# Designing a minibinder for an alanine-rich helical surface

Alanine gives a binder little to hold: a methyl group, with no charge and no side-chain hydrogen bonds. The site on this target, a helix-turn-helix DNA binding domain protein from Gustavvirus, is rich in it. A binder must fit a shallow, nonpolar surface while satisfying the polar groups around it.

Target sequence: MSAKRVNVHNILLAADARDAAVAIQRDPSLAAASVITRESQLYGLMVDEWHITERAASNMRDLNKMVRYLRARSALTETLRARGEL

Starting binder, 70 residues: METGKELIEKIENILKEAKRKFKEAPLSEKEKEEVFEKAVELAKKVEGASEEDRDEFYEKKVGILKILNQ

The two are predicted to dock like this:
Amino acid sequence: MSAKRVNVHNILLAADARDAAVAIQRDPSLAAASVITRESQLYGLMVDEWHITERAASNMRDLNKMVRYLRARSALTETLRARGEL
Amino acid sequence: METGKELIEKIENILKEAKRKFKEAPLSEKEKEEVFEKAVELAKKVEGASEEDRDEFYEKKVGILKILNQ
């Protein structure tokens, strides 16, 4: 049996819900992404790919911390996939 | 002038109706366009609402856009 199927998220990091709506309207491929506007919404998620809006990149208080977290979670996902555990 | 709460109710109803129709079949391009235009018209009105109400409104609009781009 393959590893238990878990929800792996593609993340859209946006400054707020309006920013997310604008981003999705401009790039519909982002519609499937999990919208994150606060750091607390990220914890516990299995992360694959991630995207950051211009406004989030310019305005988020803890951008560097969140980017480091996203990179670590995405690397974990890649590792688990290479081991056949996703 | 419509309040932020009234605008949230209206966009929530649009979202609920879109979800209901999508459960039965993918939305036609005409239906998608109609839903999108209704949401855009409401969004013009929400600019004067509180930040909290604008945020809740746009959470519903994100939900609509996700349905429309399925």

All structures and binding outcomes here come from computation, and none has been measured.

At the start, the binder's third helix lays Y58, V62, L65, K66 and N69 along the target, while its second helix contributes F36 and E47. Each design is made from, and compared with, the best so far, called the incumbent.

## The middle of helix 3

What does L65F do? It is expected to give a weaker binder. The binder's L65 rests against target A21, whereas the phenylalanine variant cannot be placed reliably. A rigid ring may fit poorly here.

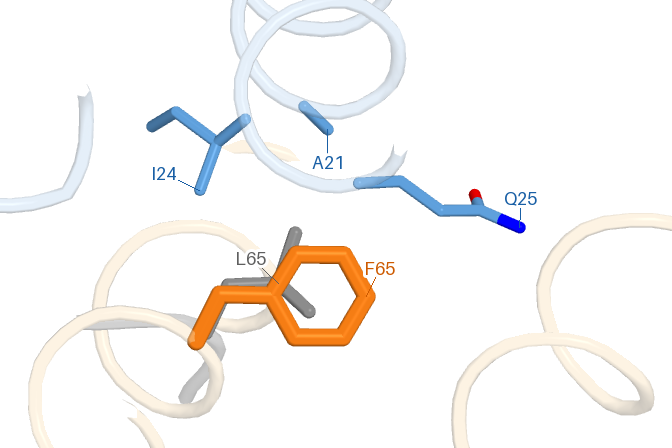
L65F near target A21, I24 and Q25, with the old side chain gray, the new one orange and target residues blue. Dashes in these pictures mark polar contacts in a single prediction; some don't hold up in repeat predictions, and the text doesn't count them.

How does E59Q/V62I compare? The pair is predicted to be beneficial and becomes the incumbent. Binder V62 lay against target A20 and A21, while the longer I62 meets A17, A21 and V35. Position 59 only grazes target A17, before and after. Fuller nonpolar packing is a plausible cause, though the two changes are not separated.

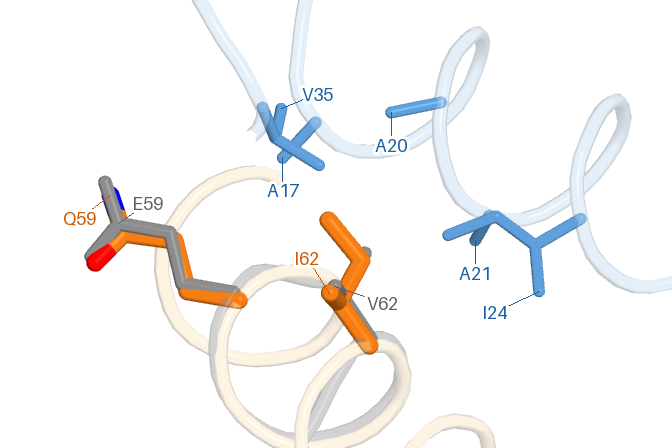
E59Q/V62I with target A17, A20, A21, I24 and V35.

## The end of helix 3 and the target loop

What follows from D55N/N69D? A much weaker binder is expected. Binder D55 only brushes target A17, while N69 sits against P28, and the variant has no dependable placement. A charge beside that nonpolar proline could be costly, but D55N may contribute too.

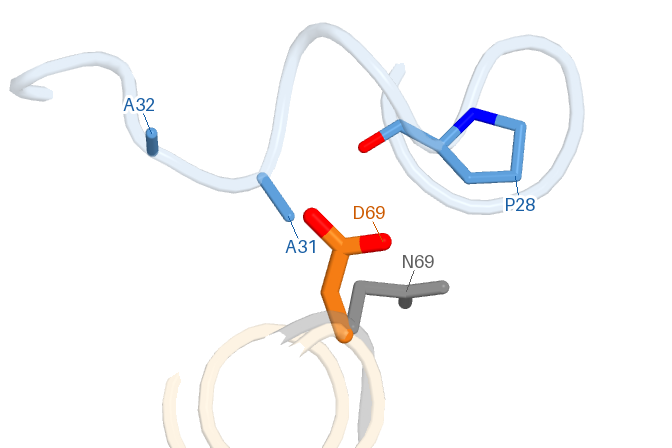
N69D near target P28, A31 and A32, overlaid on the earlier pose.

And E41S/K66S? This pair is predicted to be strongly deleterious, leaving the binding geometry uncertain. Binder E41 has no lasting target contact, but K66 lies against target A31 and hydrogen-bonds to the backbone of A31 and A33. Serine is probably too short to reach those carbonyls.

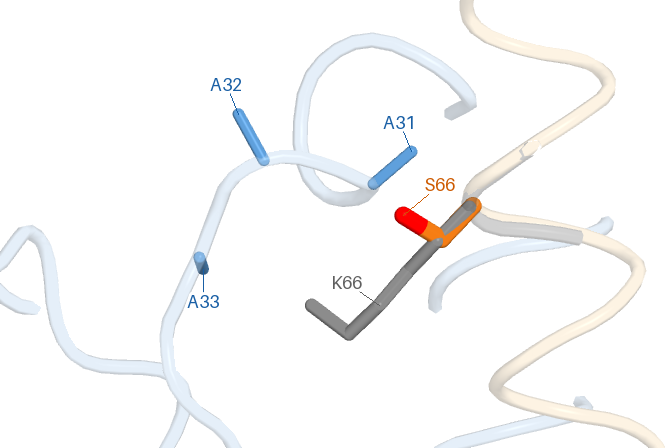
K66S near target A31, A32 and A33, overlaid on the earlier pose.

What happens with E47Q/K66Y? Predicted binding falls sharply, and no clear arrangement emerges. Glutamine removes the charge behind binder E47's salt bridge with target R18, while tyrosine replaces K66's flexible, charged donor with a stiff ring. Either could account for the loss.

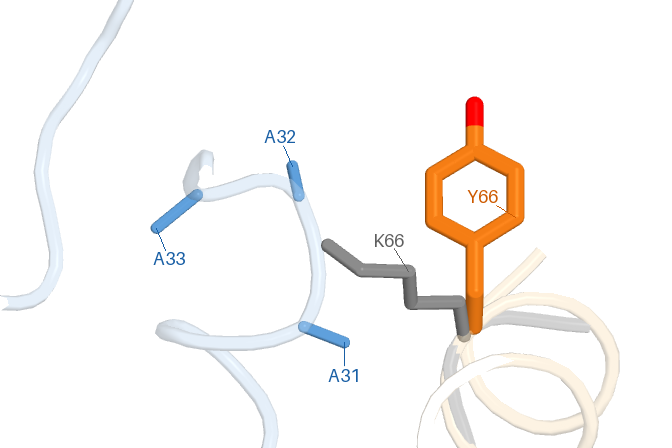
K66Y beside target A31, A32 and A33, superposed on the earlier pose.

How does A18V/K66E fare? It is expected to be a far weaker binder, with no trustworthy fit. The binder's A18, in helix 1, makes no steady target contact. Glutamate at 66 cannot donate lysine's hydrogen bonds and may repel the loop's carbonyl oxygens, although an effect of valine on the fold remains possible.

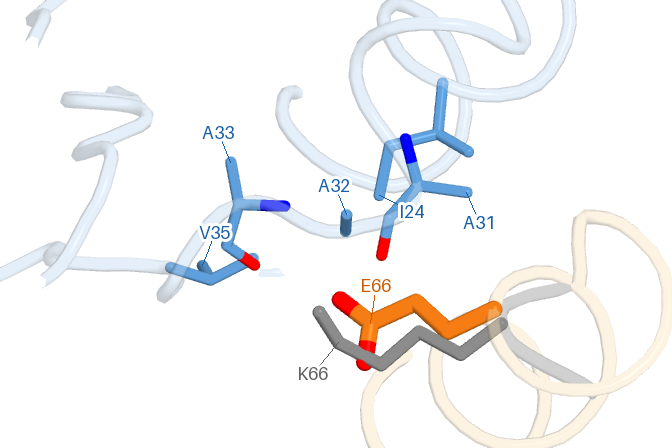
K66E with target I24, A31, A32, A33 and V35, superposed on the earlier pose.

## The surface at target A17 and R18

What is the effect of Y58S? It is predicted to be highly deleterious. Binder Y58 covers target A17 and R18, and the serine variant finds no convincing position. Serine keeps a hydroxyl but loses the ring, suggesting that the broad, flat surface matters.

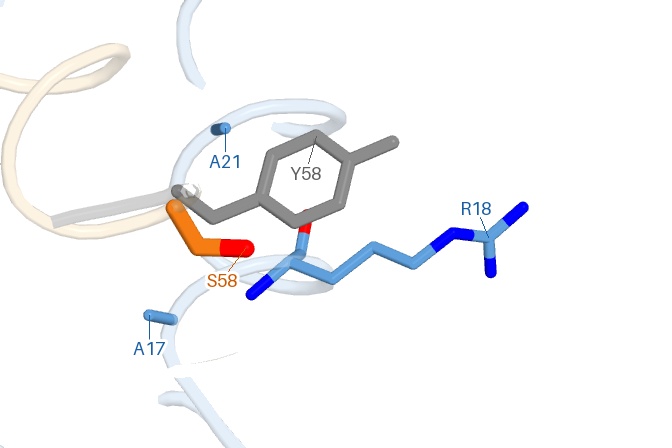
Y58S near target A17, R18 and A21, set on the earlier pose.

What about Y58Q? This too is expected to be a much weaker binder, with unresolved contacts. Glutamine reaches farther than serine, but its polar amide seems a poor substitute for a ring against the target's alanine and arginine.

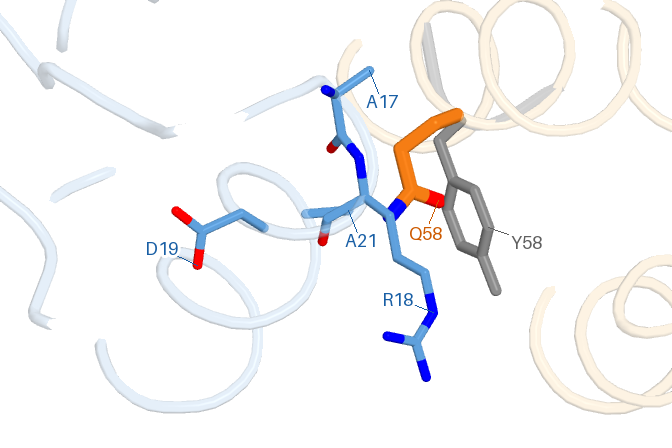
Y58Q with target A17, R18, D19 and A21, set on the earlier pose.

## Where helices 2 and 3 meet the target

Where does F36Y/L65V lead? A weaker binder is expected, and its placement is uncertain. In the incumbent, F36 lies against target Q25, and L65 against A21 and I24. Valine shortens that reach, while tyrosine adds a hydroxyl that may lack a partner; their effects cannot be told apart.

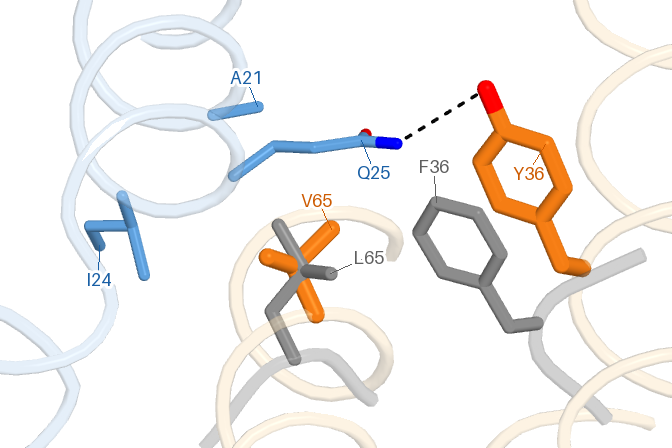
F36Y/L65V near target A21, I24 and Q25.

How does E47W/K61H perform? The prediction is strongly deleterious, with no settled geometry. Tryptophan cannot form binder E47's salt bridge to target R18, a likely cost. Histidine also replaces K61, which only skims target Q25, so its share is unknown.

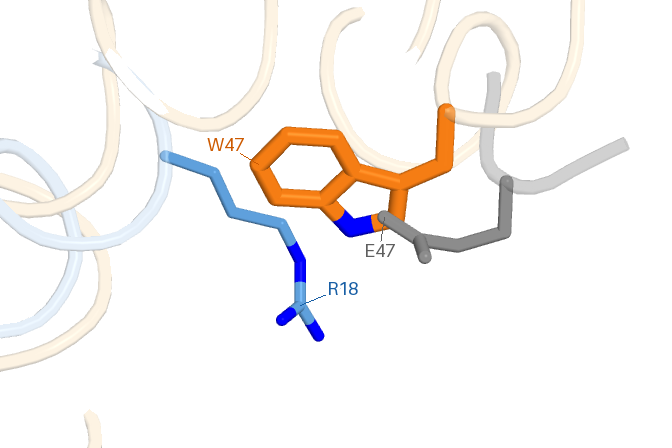
E47W beside target R18, overlaid on the earlier pose.

## Revisiting helix 3

What comes of Q59E/K66L? It is expected to bind far more weakly and cannot be positioned with confidence. Q59E restores the starting residue at the fringe of target A17. Leucine at 66 could offer nonpolar contact to target A31 but no side-chain hydrogen bonds to the loop, making it the likelier cause.

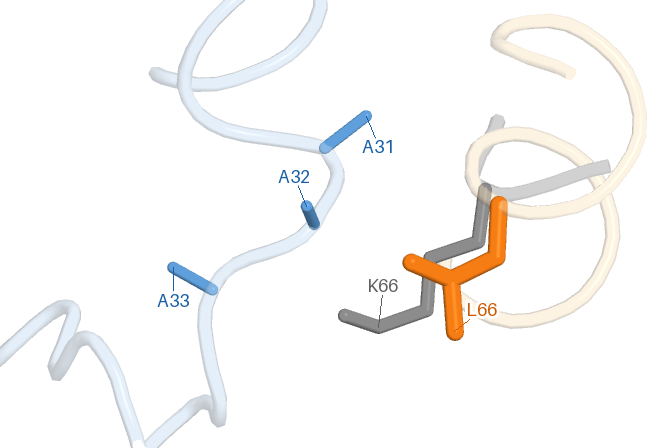
K66L near target A31, A32 and A33, overlaid on the earlier pose.

And Y58N/L65S? The pair is predicted to be very deleterious, and the fit is left undefined. Small polar groups replace the binder's ring over target A17 and R18 and its leucine against A21 and I24, probably leaving both patches poorly covered.

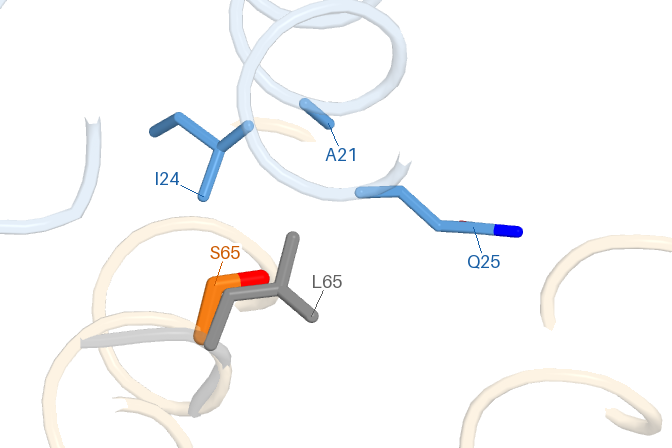
L65S with target A21, I24 and Q25, superposed on the earlier pose.

What does L65F/K66D bring? A much weaker binder is expected, again without a reliable placement. Phenylalanine, already unfavorable alone in the starting design, replaces the leucine on target A21 and I24. Aspartate probably adds to the cost by offering negative charge where K66 donated hydrogen bonds to the target backbone.

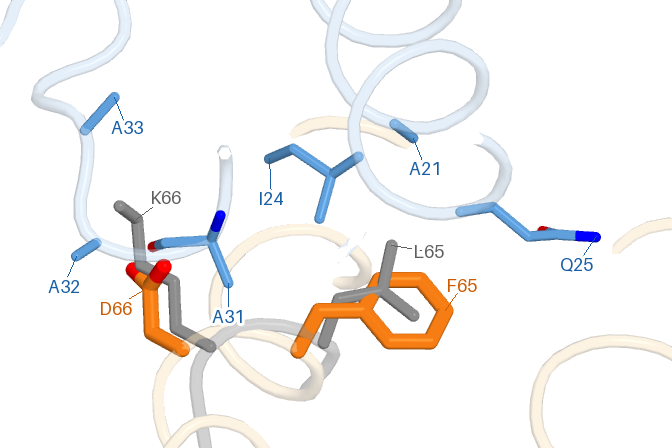
L65F/K66D with target A21, I24, Q25 and A31 to A33, superposed on the earlier pose.

## Helix 2 and its adjoining loop

What does V40Q do? It is expected to make a much stronger binder and becomes the incumbent. Binder V40 had no steady target contact, and Q40 just reaches target Q25. So light a touch does not explain the gain. Glutamine may suit the polar surroundings, or favor the helix more than β-branched valine does.

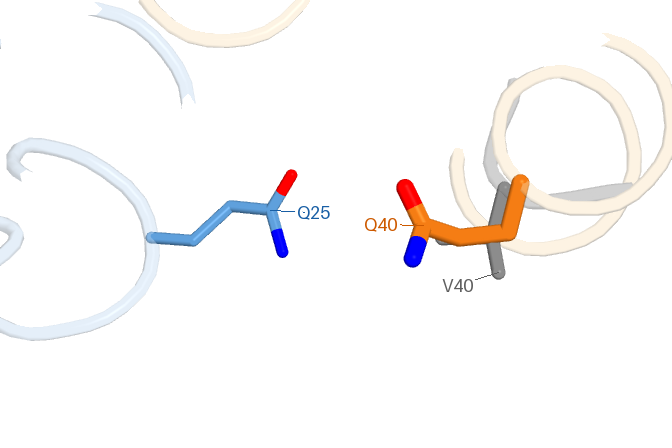
V40Q beside target Q25.

How does Q40L/E47I compare? It is predicted to be strongly deleterious, with no credible placement. Hydrocarbon side chains replace both the amide near target Q25 and the salt bridge to R18. Losing these polar partners may be the cost, but neither change is tested alone.

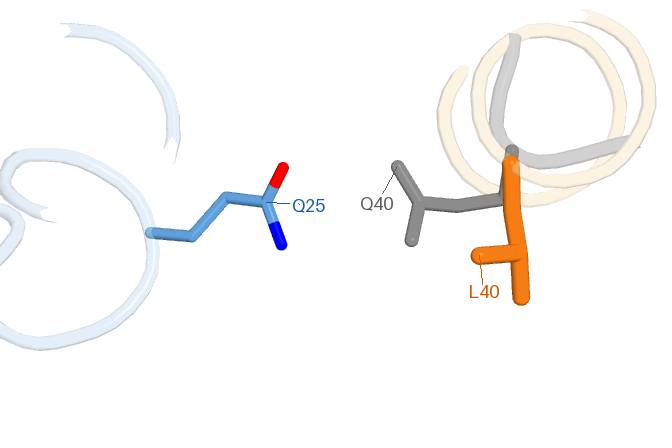
Q40L near target Q25, set on the earlier pose.

What is the result of K38E/A49H? The pair is predicted to be beneficial and is carried forward as the incumbent. Neither binder position, 38 in helix 2 or 49 in the following loop, touches the target steadily before or after, so contacts do not explain the gain.

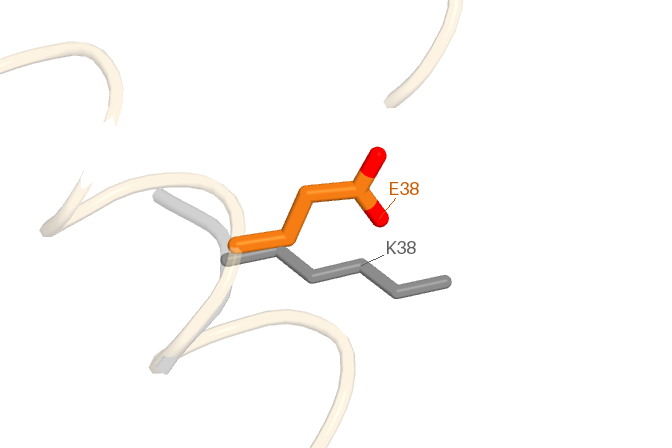
K38E, with no target residue close enough to be drawn.

## The surface around target A21

What happens with Y58W/I62F? A far weaker binder is expected, and its contacts cannot be assigned. Binder Y58 covers target A17 and R18, and I62 fits against A17, A21 and V35. Enlarging both, one helical turn apart, may crowd this shallow surface.

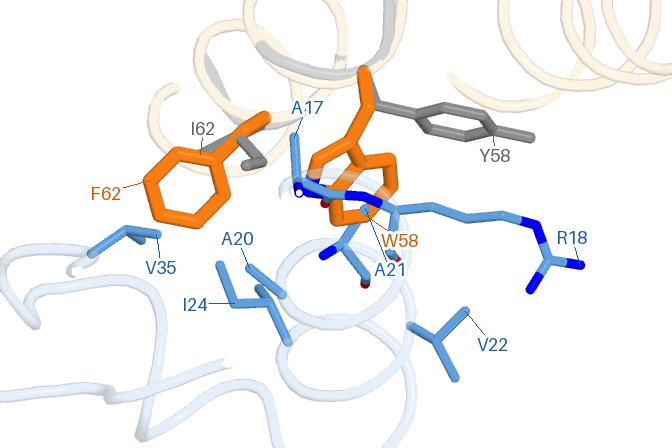
Y58W/I62F with target A17, R18, A20, A21, V22, I24 and V35, overlaid on the earlier pose.

## What this target wants

The best design carries K38E/V40Q/A49H/E59Q/V62I. It is expected to be a much stronger binder than the start, and its interface is modelled with confidence.

Final sequence: METGKELIEKIENILKEAKRKFKEAPLSEKEKEEVFEEAQELAKKVEGHSEEDRDEFYQKKIGILKILNQ

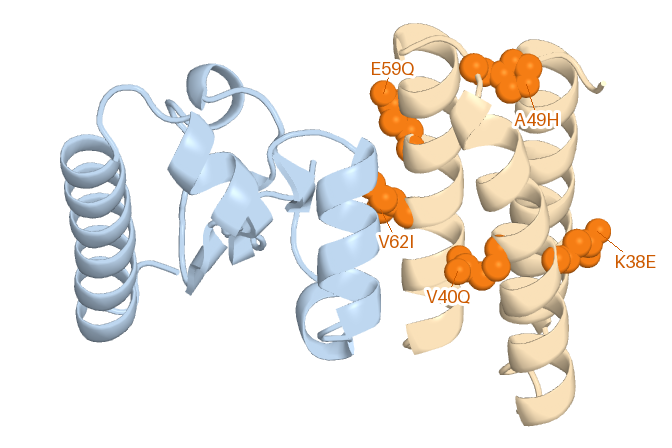
The final complex, with the target pale blue, the binder pale orange and side chains that differ from the start as orange spheres.

The predictions favor a closely fitted nonpolar strip on the binder's helix 3: tyrosine at 58 over target A17 and R18, isoleucine at 62 against A17, A21 and V35, and leucine at 65 against A21, I24 and Q25.

Around it, they favor polar partners: binder E47 for target R18, and K66 for the backbone of A31 and A33. Every design replacing either is predicted to be much weaker, though each also carries another change. In the final model, binder N69 rests against target P28 and A31, while target Q25 meets F36 and hydrogen-bonds to K61. Glutamine at nearby binder position 40 gives a large predicted gain on its own.

The predictions argue against smaller polar residues at 58 and phenylalanine at 65. Less directly, from paired changes, they discourage shrinking 65, enlarging 58 and 62 together, removing the charge at 47, or placing acids at 66 or 69.